# Fitting a nanobody to the strands of a RecD-like helicase

The surface this nanobody covered was a patch of strands and loops on an ATP-dependent RecD-like DNA helicase. Aromatic rings and small hydrophobic side chains lay among arginines and an aspartate, with stretches of backbone open to hydrogen bonding. All structures and binding outcomes described here were computed, not measured.

Target sequence: MIAAQKNSRPAATSFICVLRRAAFVAPNSFYQVLYVQVLEAPFAKKQAEITVVGRFGQLKVGQAYRFIGYWQTRARFGNQFRAVDYQEVREDLHGQE

Starting nanobody: ELQLVESGGGLVQAGGSLTVSCAASGSTLIILYMGWSRQAPGKERELVAEISVLGRARYADTVKGRFTISRDNAKNTLYLQMNSLKPEDTAMYYCAAITIDSNYPDEYEYWGQGTQVTVSG

The two are predicted to dock like this:
């Protein structure tokens, strides 16, 4: 097998979801583990449940967010979406701006 | 290999200001997060501030409104501007980083040697 070598900046992807639960909030850092439900994603159907990990401020359950990041596999936790940024999204996702 | 070197620490009177810096070198990997942690003698290390590759900053409640983290991509340097300093801010301040290829994305993997900040009065 020939390993492809390219400039190794992994392409970030994004998706829109609703925060369902903060499963873990680190007491002395910004790290959190979130369970979210997909509204729009290139890699999952609407309503799929995804684990998002990252470093966040105070998020609201039931609020829609866009997460930007990449998938990462961790030995003890499997595939998780590692967010490097996020923004609050309006509930109306009809693309009207 | 990524190396982090802090500078700018020193002695300052309560109410004063100080900027500490951290130079990053020795790697072309994308640094997803850079941060400042501090440790006073006999206490646990405390994450004070961090900034993502996209520029989103976060602060511990104990320093909100007094400290500002910033990142200069052209100089490959991280800064912490500390205003309204208090004696409880006395600590060794460590620069830290998480790179894109980290096996432990919830933990900082790269650390500097630290720079001492001492607040008197």
């Amino acid at each position: 097998m020939i390993a492809a070598q390219k400039n190794s900046r992994p392409a970030a992807t994004s998706f829109i979801c609703v925060l369902r639960r903060a499963a873990f909030v680190a007491p002395n850092s910004f790290y959190q583990v979130l369970y979210v439900q997909v509204l729009e994603a290139p890699f999952a159907k609407k309503q799929a449940e995804i684990t998002v990990v990252g470093r966040f401020g105070q998020l609201k359950v039931g609020q829609a967010y866009r997460f930007i990041g990449y998938w990462q596999t961790r030995a003890r936790f499997g595939n998780q979406f590692r967010a490097v940024d996020y923004q609050e999204v309006r509930e109306d996702l009809h693309g009207q701006e | 290999e990524l190396q982090l070197v802090e500078s700018g620490g020193g002695l300052v009177q309560a109410g004063g200001s100080l900027t500490v810096s951290c130079a990053a070198s020795g790697s072309t990997l994308i640094i997803l997060y850079m941060g400042w942690s501090r440790q006073a003698p006999g206490k646990e290390r405390e994450l004070v501030a961090e900034i993502s590759v996209l520029g989103r900053a976060r602060y511990a409640d104990t320093v909100k409104g007094r400290f500002t983290i910033s990142r200069d991509n052209a100089k490959n340097t991280l800064y912490l501007q500390m205003n309204s300093l208090k004696p409880e801010d006395t600590a060794m301040y460590y620069c830290a980083a998480i790179t894109i290829d980290s096996n432990y994305p919830d933990e900082y993997e790269y650390w500097g040697q630290g720079t001492q900040v001492t607040v008197s009065g």

Residues are numbered sequentially along each chain, without an antibody scheme. Of the nanobody's binding loops, CDR1 began against the target's Tyr70 and Val84, CDR2 against Phe30, Arg55, Asp85 and Tyr86, and CDR3 against Tyr31, Arg55 and Arg82. A script chose the mutations and applied them to the best sequence so far, called the working design.

## CDR3 near the target's Arg55 and Arg74

D106G seemed to enhance predicted affinity greatly. The binder's Asp106 had rested against the target's Tyr31 and used its backbone to hydrogen-bond with Arg55. Glycine only brushed those residues, while the binder's Asn103 gained a hydrogen bond to the target's Arg74. With no side chain and more backbone freedom, glycine may have let the loop settle more comfortably. This became the working design.

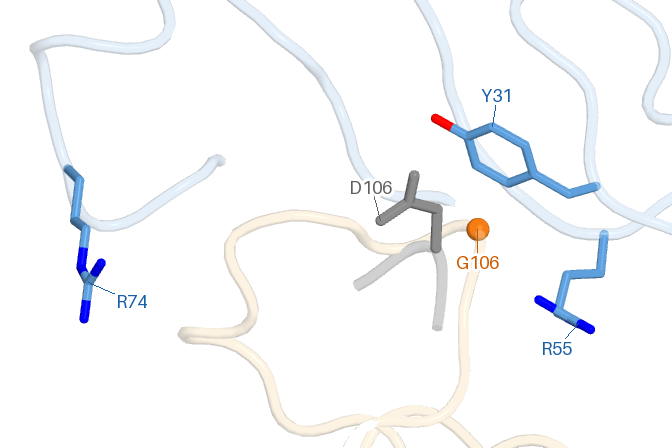
D106G near the target's Tyr31, Arg55 and Arg74, with the old side chain in gray, the new residue in orange and target residues in blue. Only one of the repeated predictions is pictured each time, with dashes for its possible hydrogen bonds; the description keeps to bonds found in a majority of the models.

The N103E variant was predicted to bind far less tightly than the working design. Glutamate gave up the hydrogen bond to the target's Arg74, and in CDR1, Ile30 and Leu32 lost hydrophobic contacts. An acid beside an arginine might suggest a salt bridge, but none formed. Asn103 stayed.

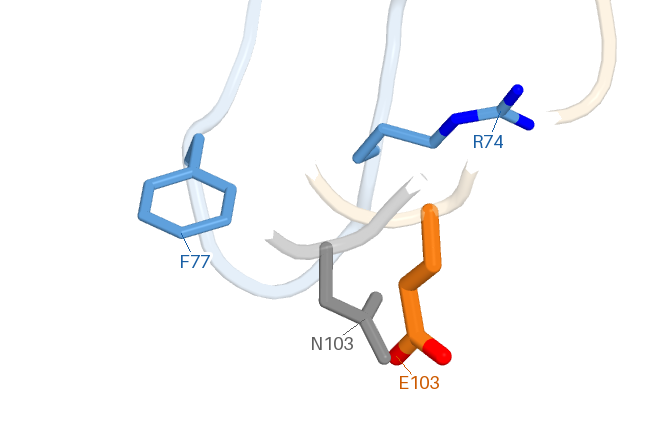
N103E beside the target's Arg74 and Phe77.

## From the target's Tyr86 across to Tyr31

For R56H/R58I, the computed result was weaker binding. In CDR2, His56 replaced arginine's salt bridge to the target's Asp85 with a hydrogen bond and no longer hydrogen-bonded to Tyr86. Ile58 lay against the target's Phe30 and Phe56, as arginine had. The whole pose also shifted, and neither mutation could be blamed alone. Both were dropped.

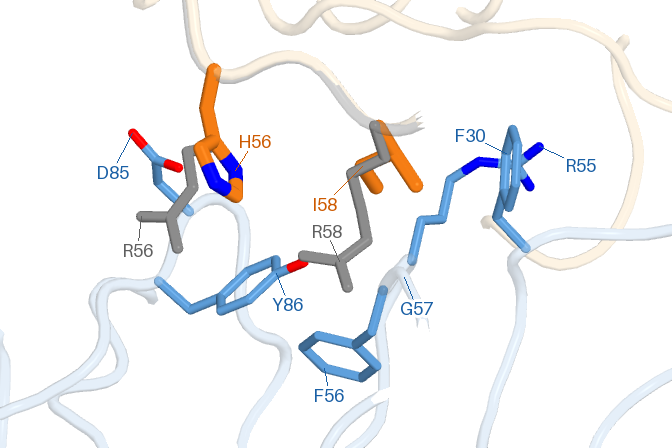
R56H/R58I with the target's Phe30, Phe56, Asp85 and Tyr86, the old binder laid onto the new pose.

Set against the working design, R58Q/P105L had the advantage in predicted binding. Gln58 kept the contacts with the target's Phe30 and Phe56 and added hydrogen bonds to Tyr86 and the Gly57 backbone, a role that suits an amide. In CDR3, Leu105 preserved proline's contacts with the target's Tyr31, Arg82 and Arg55. The new hydrogen bonds offered a plausible explanation, but the mutations came together, and both were carried forward.

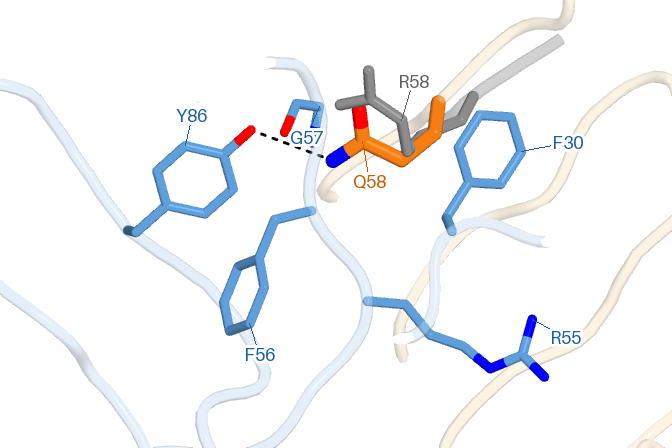
R58Q among the target's Phe30, Phe56, Gly57 and Tyr86.

## CDR1 and its neighbours

With Y33F, the predicted result was an improvement in binding. The binder's Tyr33 had hydrogen-bonded to the target's backbone at Arg55 and Ala83. Phenylalanine lost those bonds but stayed against Arg55 and reached Val84. Removing the hydroxyl may have freed the ring to sit more snugly. Phe33 joined the working design.

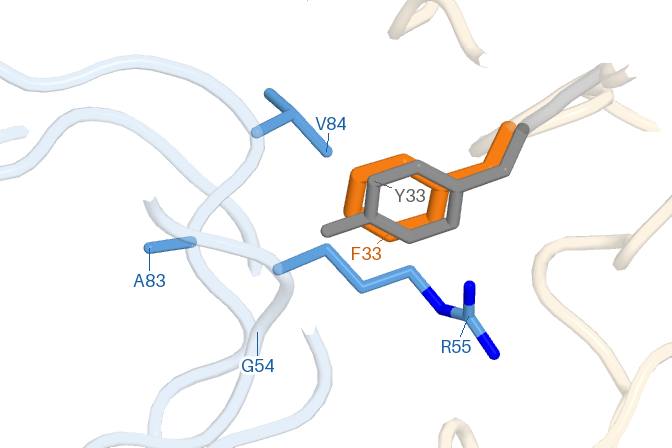
Y33F beside the target's Arg55, Ala83 and Val84.

I30W/L105F seemed to diminish modelled affinity. Ile30 had leaned on the target's Tyr70, whereas the larger tryptophan met Lys6. In CDR3, Phe105 traded the target's Tyr31 for Gly54, and elsewhere the binder's Gln58 lost its bond to Tyr86. Either ring may have been too bulky, and the pair was set aside.

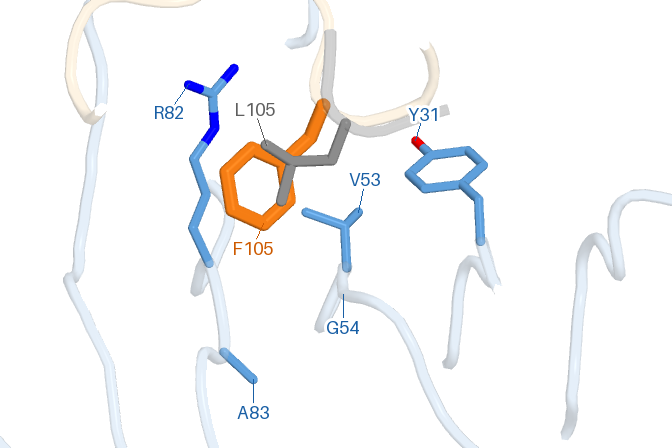
L105F among the target's Tyr31, Val53, Gly54 and Arg82.

The L29K variant was expected to bind about as tightly as the working design. Neither side chain made lasting contact with the target, which probably explained why this CDR1 position tolerated a charge. Leu29 was retained.

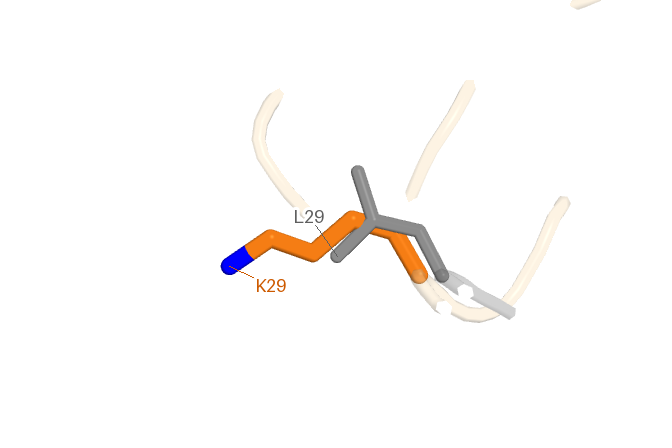
L29K, with no target residue close enough to draw.

Computed binding for F33G was much weaker. Deleting the ring removed its contacts with the target's Arg55 and Val84, and the binder's Ile30 and Leu32 both came away from Tyr70. Phe33, which was kept, appeared to support the surrounding loop as well as fill its own space.

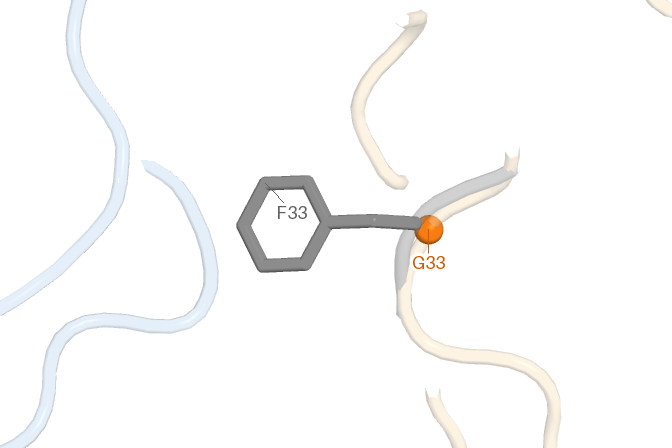
F33G, with the old binder laid onto the new pose and no target residue near enough to show.

## Along the target's strand from Arg82 to Tyr86

R56S against the working design was a tie in predicted binding. Serine still touched the target's Asp85 but gave up the salt bridge and the contacts with Tyr86. That bridge apparently added little, as can happen when water competes for both charges. The working design kept Arg56.

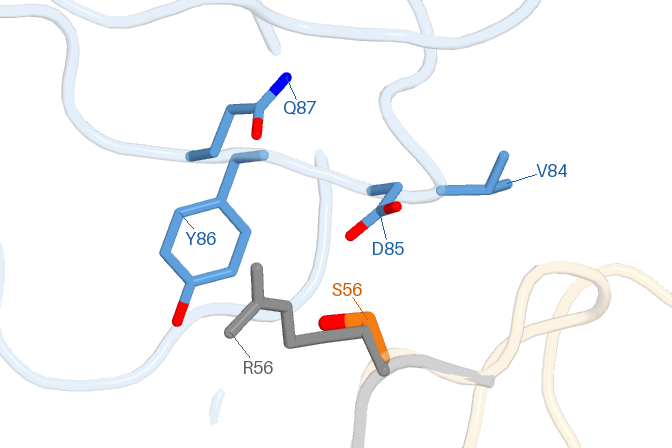
R56S beside the target's Asp85 and Tyr86.

Taking on N103W brought no predicted change in binding. By this stage the binder's Asn103 only grazed the target's Arg82. Tryptophan hydrogen-bonded to the target's Gln72 through its own backbone, but its large ring found no steady packing partner. It was not adopted.

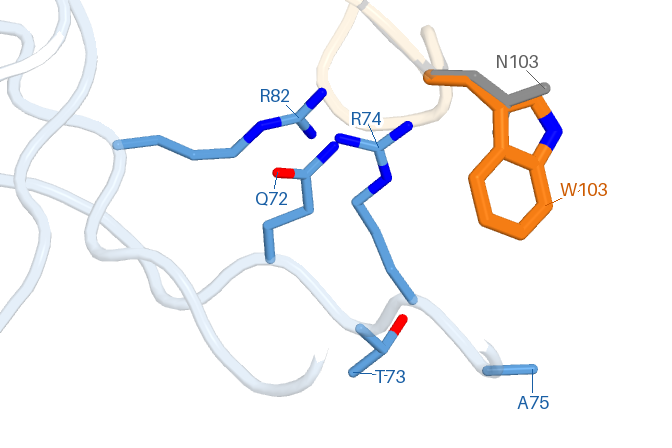
N103W near the target's Gln72, Arg74 and Arg82.

R56F/S102W appeared to lower computed affinity. Phe56 lay against the target's Asp85 and Tyr86 without arginine's polar bonds, while Trp102 in CDR3 kept serine's backbone bond to Arg82. The binder's Gln58 and Gly106 lost hydrogen bonds to Tyr86 and Arg55, respectively, though Gln58 gained one to the Arg55 backbone. The added bulk may have unsettled the interface, and neither mutation was kept.

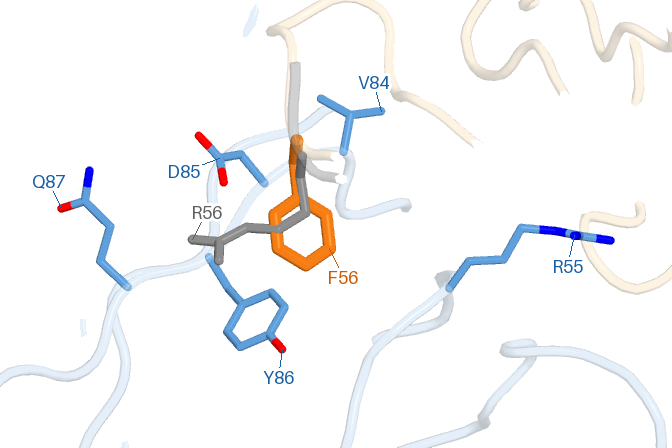
R56F near the target's Val84, Asp85 and Tyr86.

The V53F variant bound far less tightly in the prediction. The binder's Val53, in CDR2, had nestled against the target's Val84. Phenylalanine hardly met that residue, and the binder's Leu32 and Phe33 lost it too. The ring was probably too large for this compact hydrophobic cluster, so valine remained.

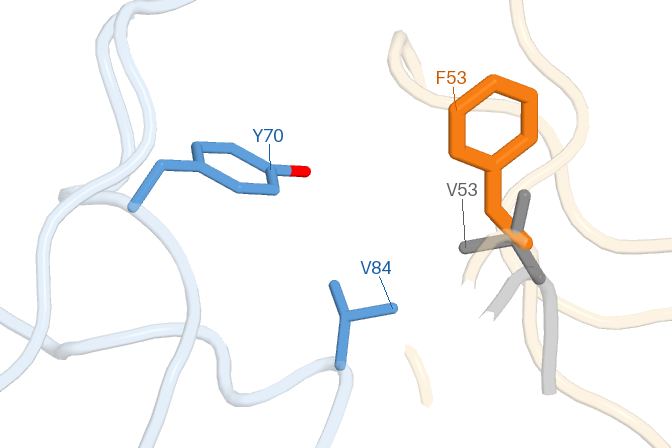
V53F beside the target's Tyr70 and Val84.

## Around the target's Arg55

Y108D was computed to weaken binding sharply. In CDR3, Tyr108 had lain against the target's Arg55, and aromatic rings pair well with arginine's flat, positive head. Aspartate offered an opposite charge but no such surface. The variant could not be placed reliably on the target, so its contacts were unknown, and it was discarded.

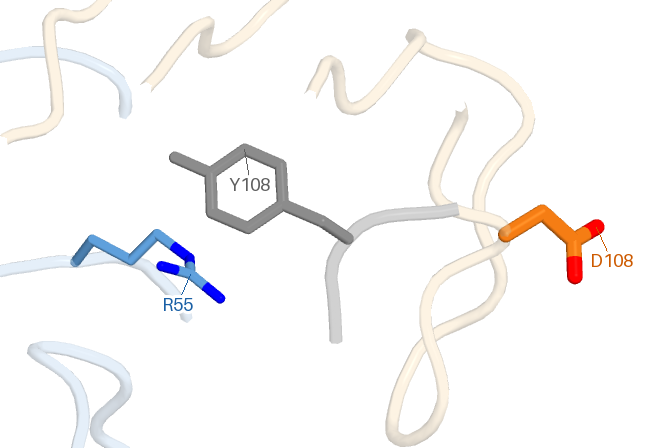
Y108D near the target's Arg55, the variant laid onto the earlier design's pose.

Between F33L and the working design, predicted binding favored the working design. Leucine kept this CDR1 position in touch with the target's Arg55 but not Val84. It cost less than glycine had, suggesting that hydrophobic bulk helped and that phenylalanine supplied it in a better shape.

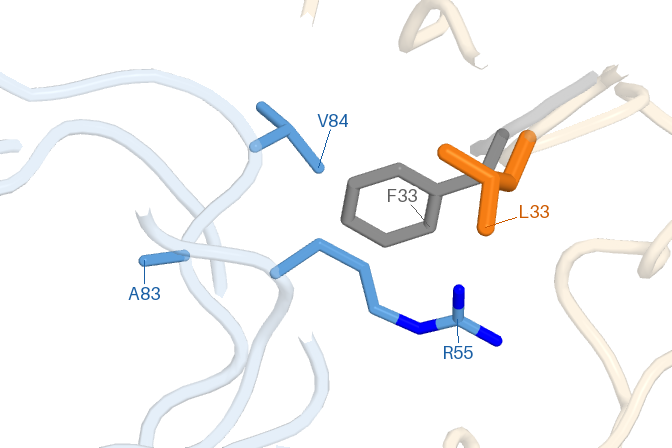
F33L beside the target's Arg55, Ala83 and Val84.

With E107Q, the expected result was no change in binding. Both glutamate and glutamine at this CDR3 position only skimmed the target's Arg55, so the charge seemed dispensable. The neighbouring Gly106 lost its backbone bond to Arg55 at no evident cost. Glu107 stayed.

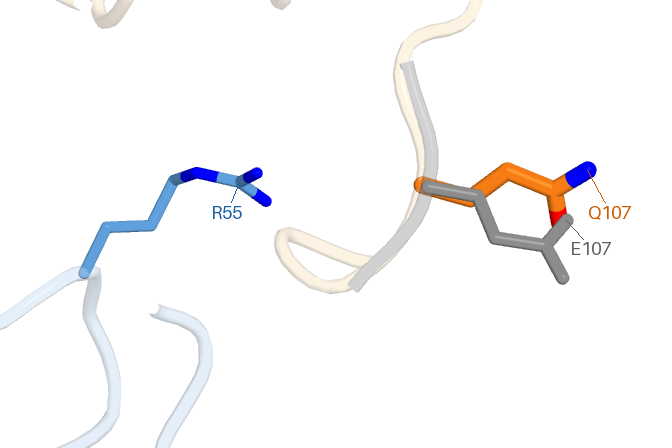
E107Q near the target's Arg55.

## CDR3 between the target's Tyr31 and Arg82

Y104D/L105F seemed to cut predicted affinity severely. Tyr104 had rested on the target's Tyr31, whereas aspartate made only glancing contact with Arg82. Phe105 exchanged the target's Val53 for Tyr70 and Val84, which the binder's Ile30 and Ser52, respectively, no longer held. The missing ring, crowding by the new one, or both could have been responsible. The pair was rejected.

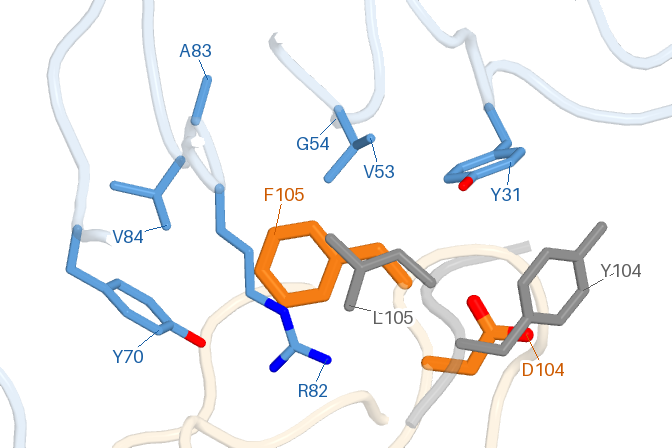
Y104D/L105F among the target's Tyr31, Tyr70, Arg82 and Val84.

The L105G variant was modelled as binding less tightly than the working design. Glycine preserved the backbone hydrogen bond to the target's Arg55 but lost leucine's packing against Tyr31, Val53 and Arg82. This suggested that the side chain itself contributed, and Leu105 was kept.

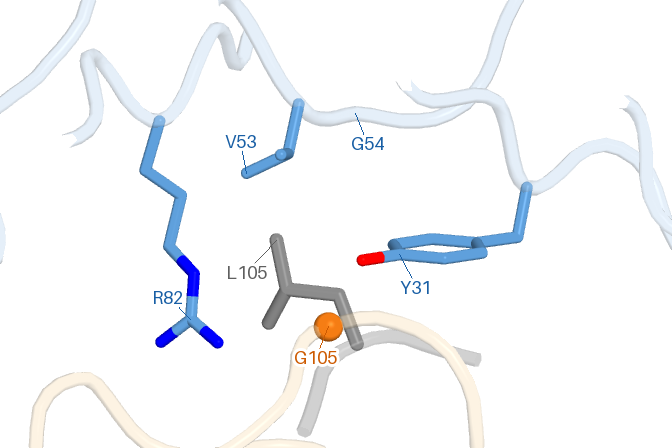
L105G with the target's Tyr31, Val53 and Arg82.

## CDR2 and CDR3 at the target's Asp85 and Arg55

Computed binding for R56M was essentially unaltered. Methionine spread across the target's Phe56, Val84, Asp85 and Tyr86, with no salt bridge. Like serine, it suggested that this position did not need a positive charge, but it offered no reason to replace Arg56.

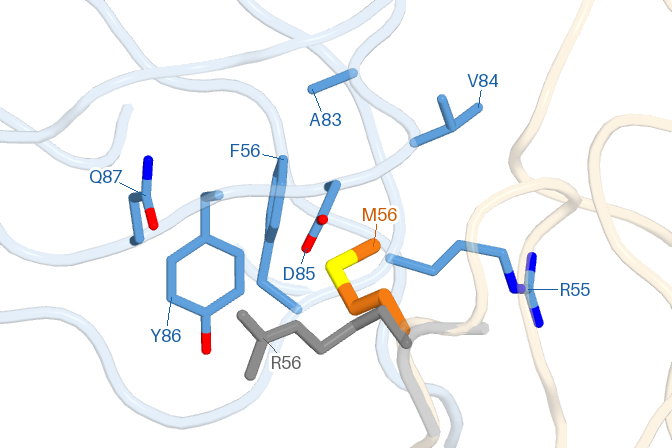
R56M among the target's Phe56, Val84, Asp85 and Tyr86.

I98T came off worse than the working design in predicted binding. Ile98, in CDR3, had only lightly touched the target's Arg55, and threonine made no steady contact. The binder's Leu105 left the target's Val53, and Gly106 lost its bond to Arg55 while Tyr108 gained one. Direct contacts explained little here, though isoleucine may have helped shape the loop. It was retained.

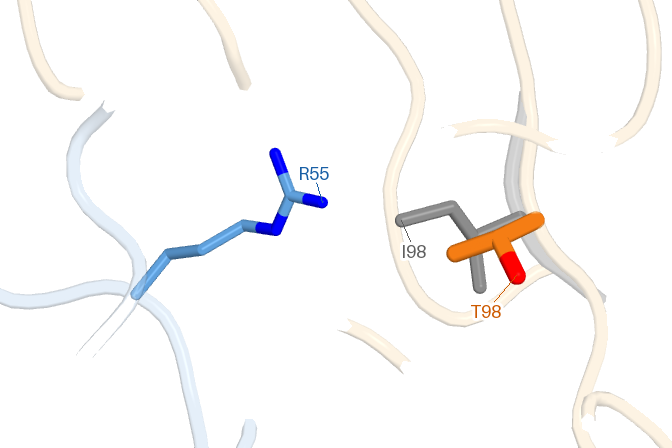
I98T near the target's Arg55.

## What this surface wanted

The best design combined Y33F/R58Q/P105L/D106G. It was predicted to bind far better than the starting nanobody, with a confidently modelled interface.

Final sequence: ELQLVESGGGLVQAGGSLTVSCAASGSTLIILFMGWSRQAPGKERELVAEISVLGRAQYADTVKGRFTISRDNAKNTLYLQMNSLKPEDTAMYYCAAITIDSNYLGEYEYWGQGTQVTVSG

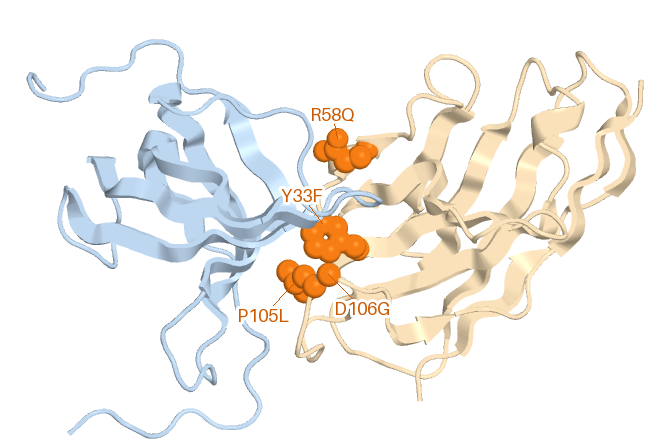
The final complex, with the target in pale blue, the binder in pale orange and side chains that differ from the start as orange spheres.

The predictions favored close packing around the target's Arg55 and Val84. On the binder, that meant phenylalanine at 33, a compact valine at 53 and a tyrosine ring at 108, with isoleucine preferred to threonine at 98. CDR3 did best with glycine at 106 and with Tyr104 and Leu105 against the target's Tyr31. Gln58 supplied hydrogen bonds to the target's Gly57 and Tyr86, although binder positions 58 and 104 were only changed alongside others.

Binder positions 29, 56 and 107 tolerated the single mutations tried, and 103 accepted tryptophan. The predictions argued against stripping the side chain from 33 or 105, forcing a ring into 53, and introducing an acid at 103 or 108. Paired mutations that added large aromatics also fared poorly. Despite the target's arginines, well-fitted side chains were favored over extra negative charge.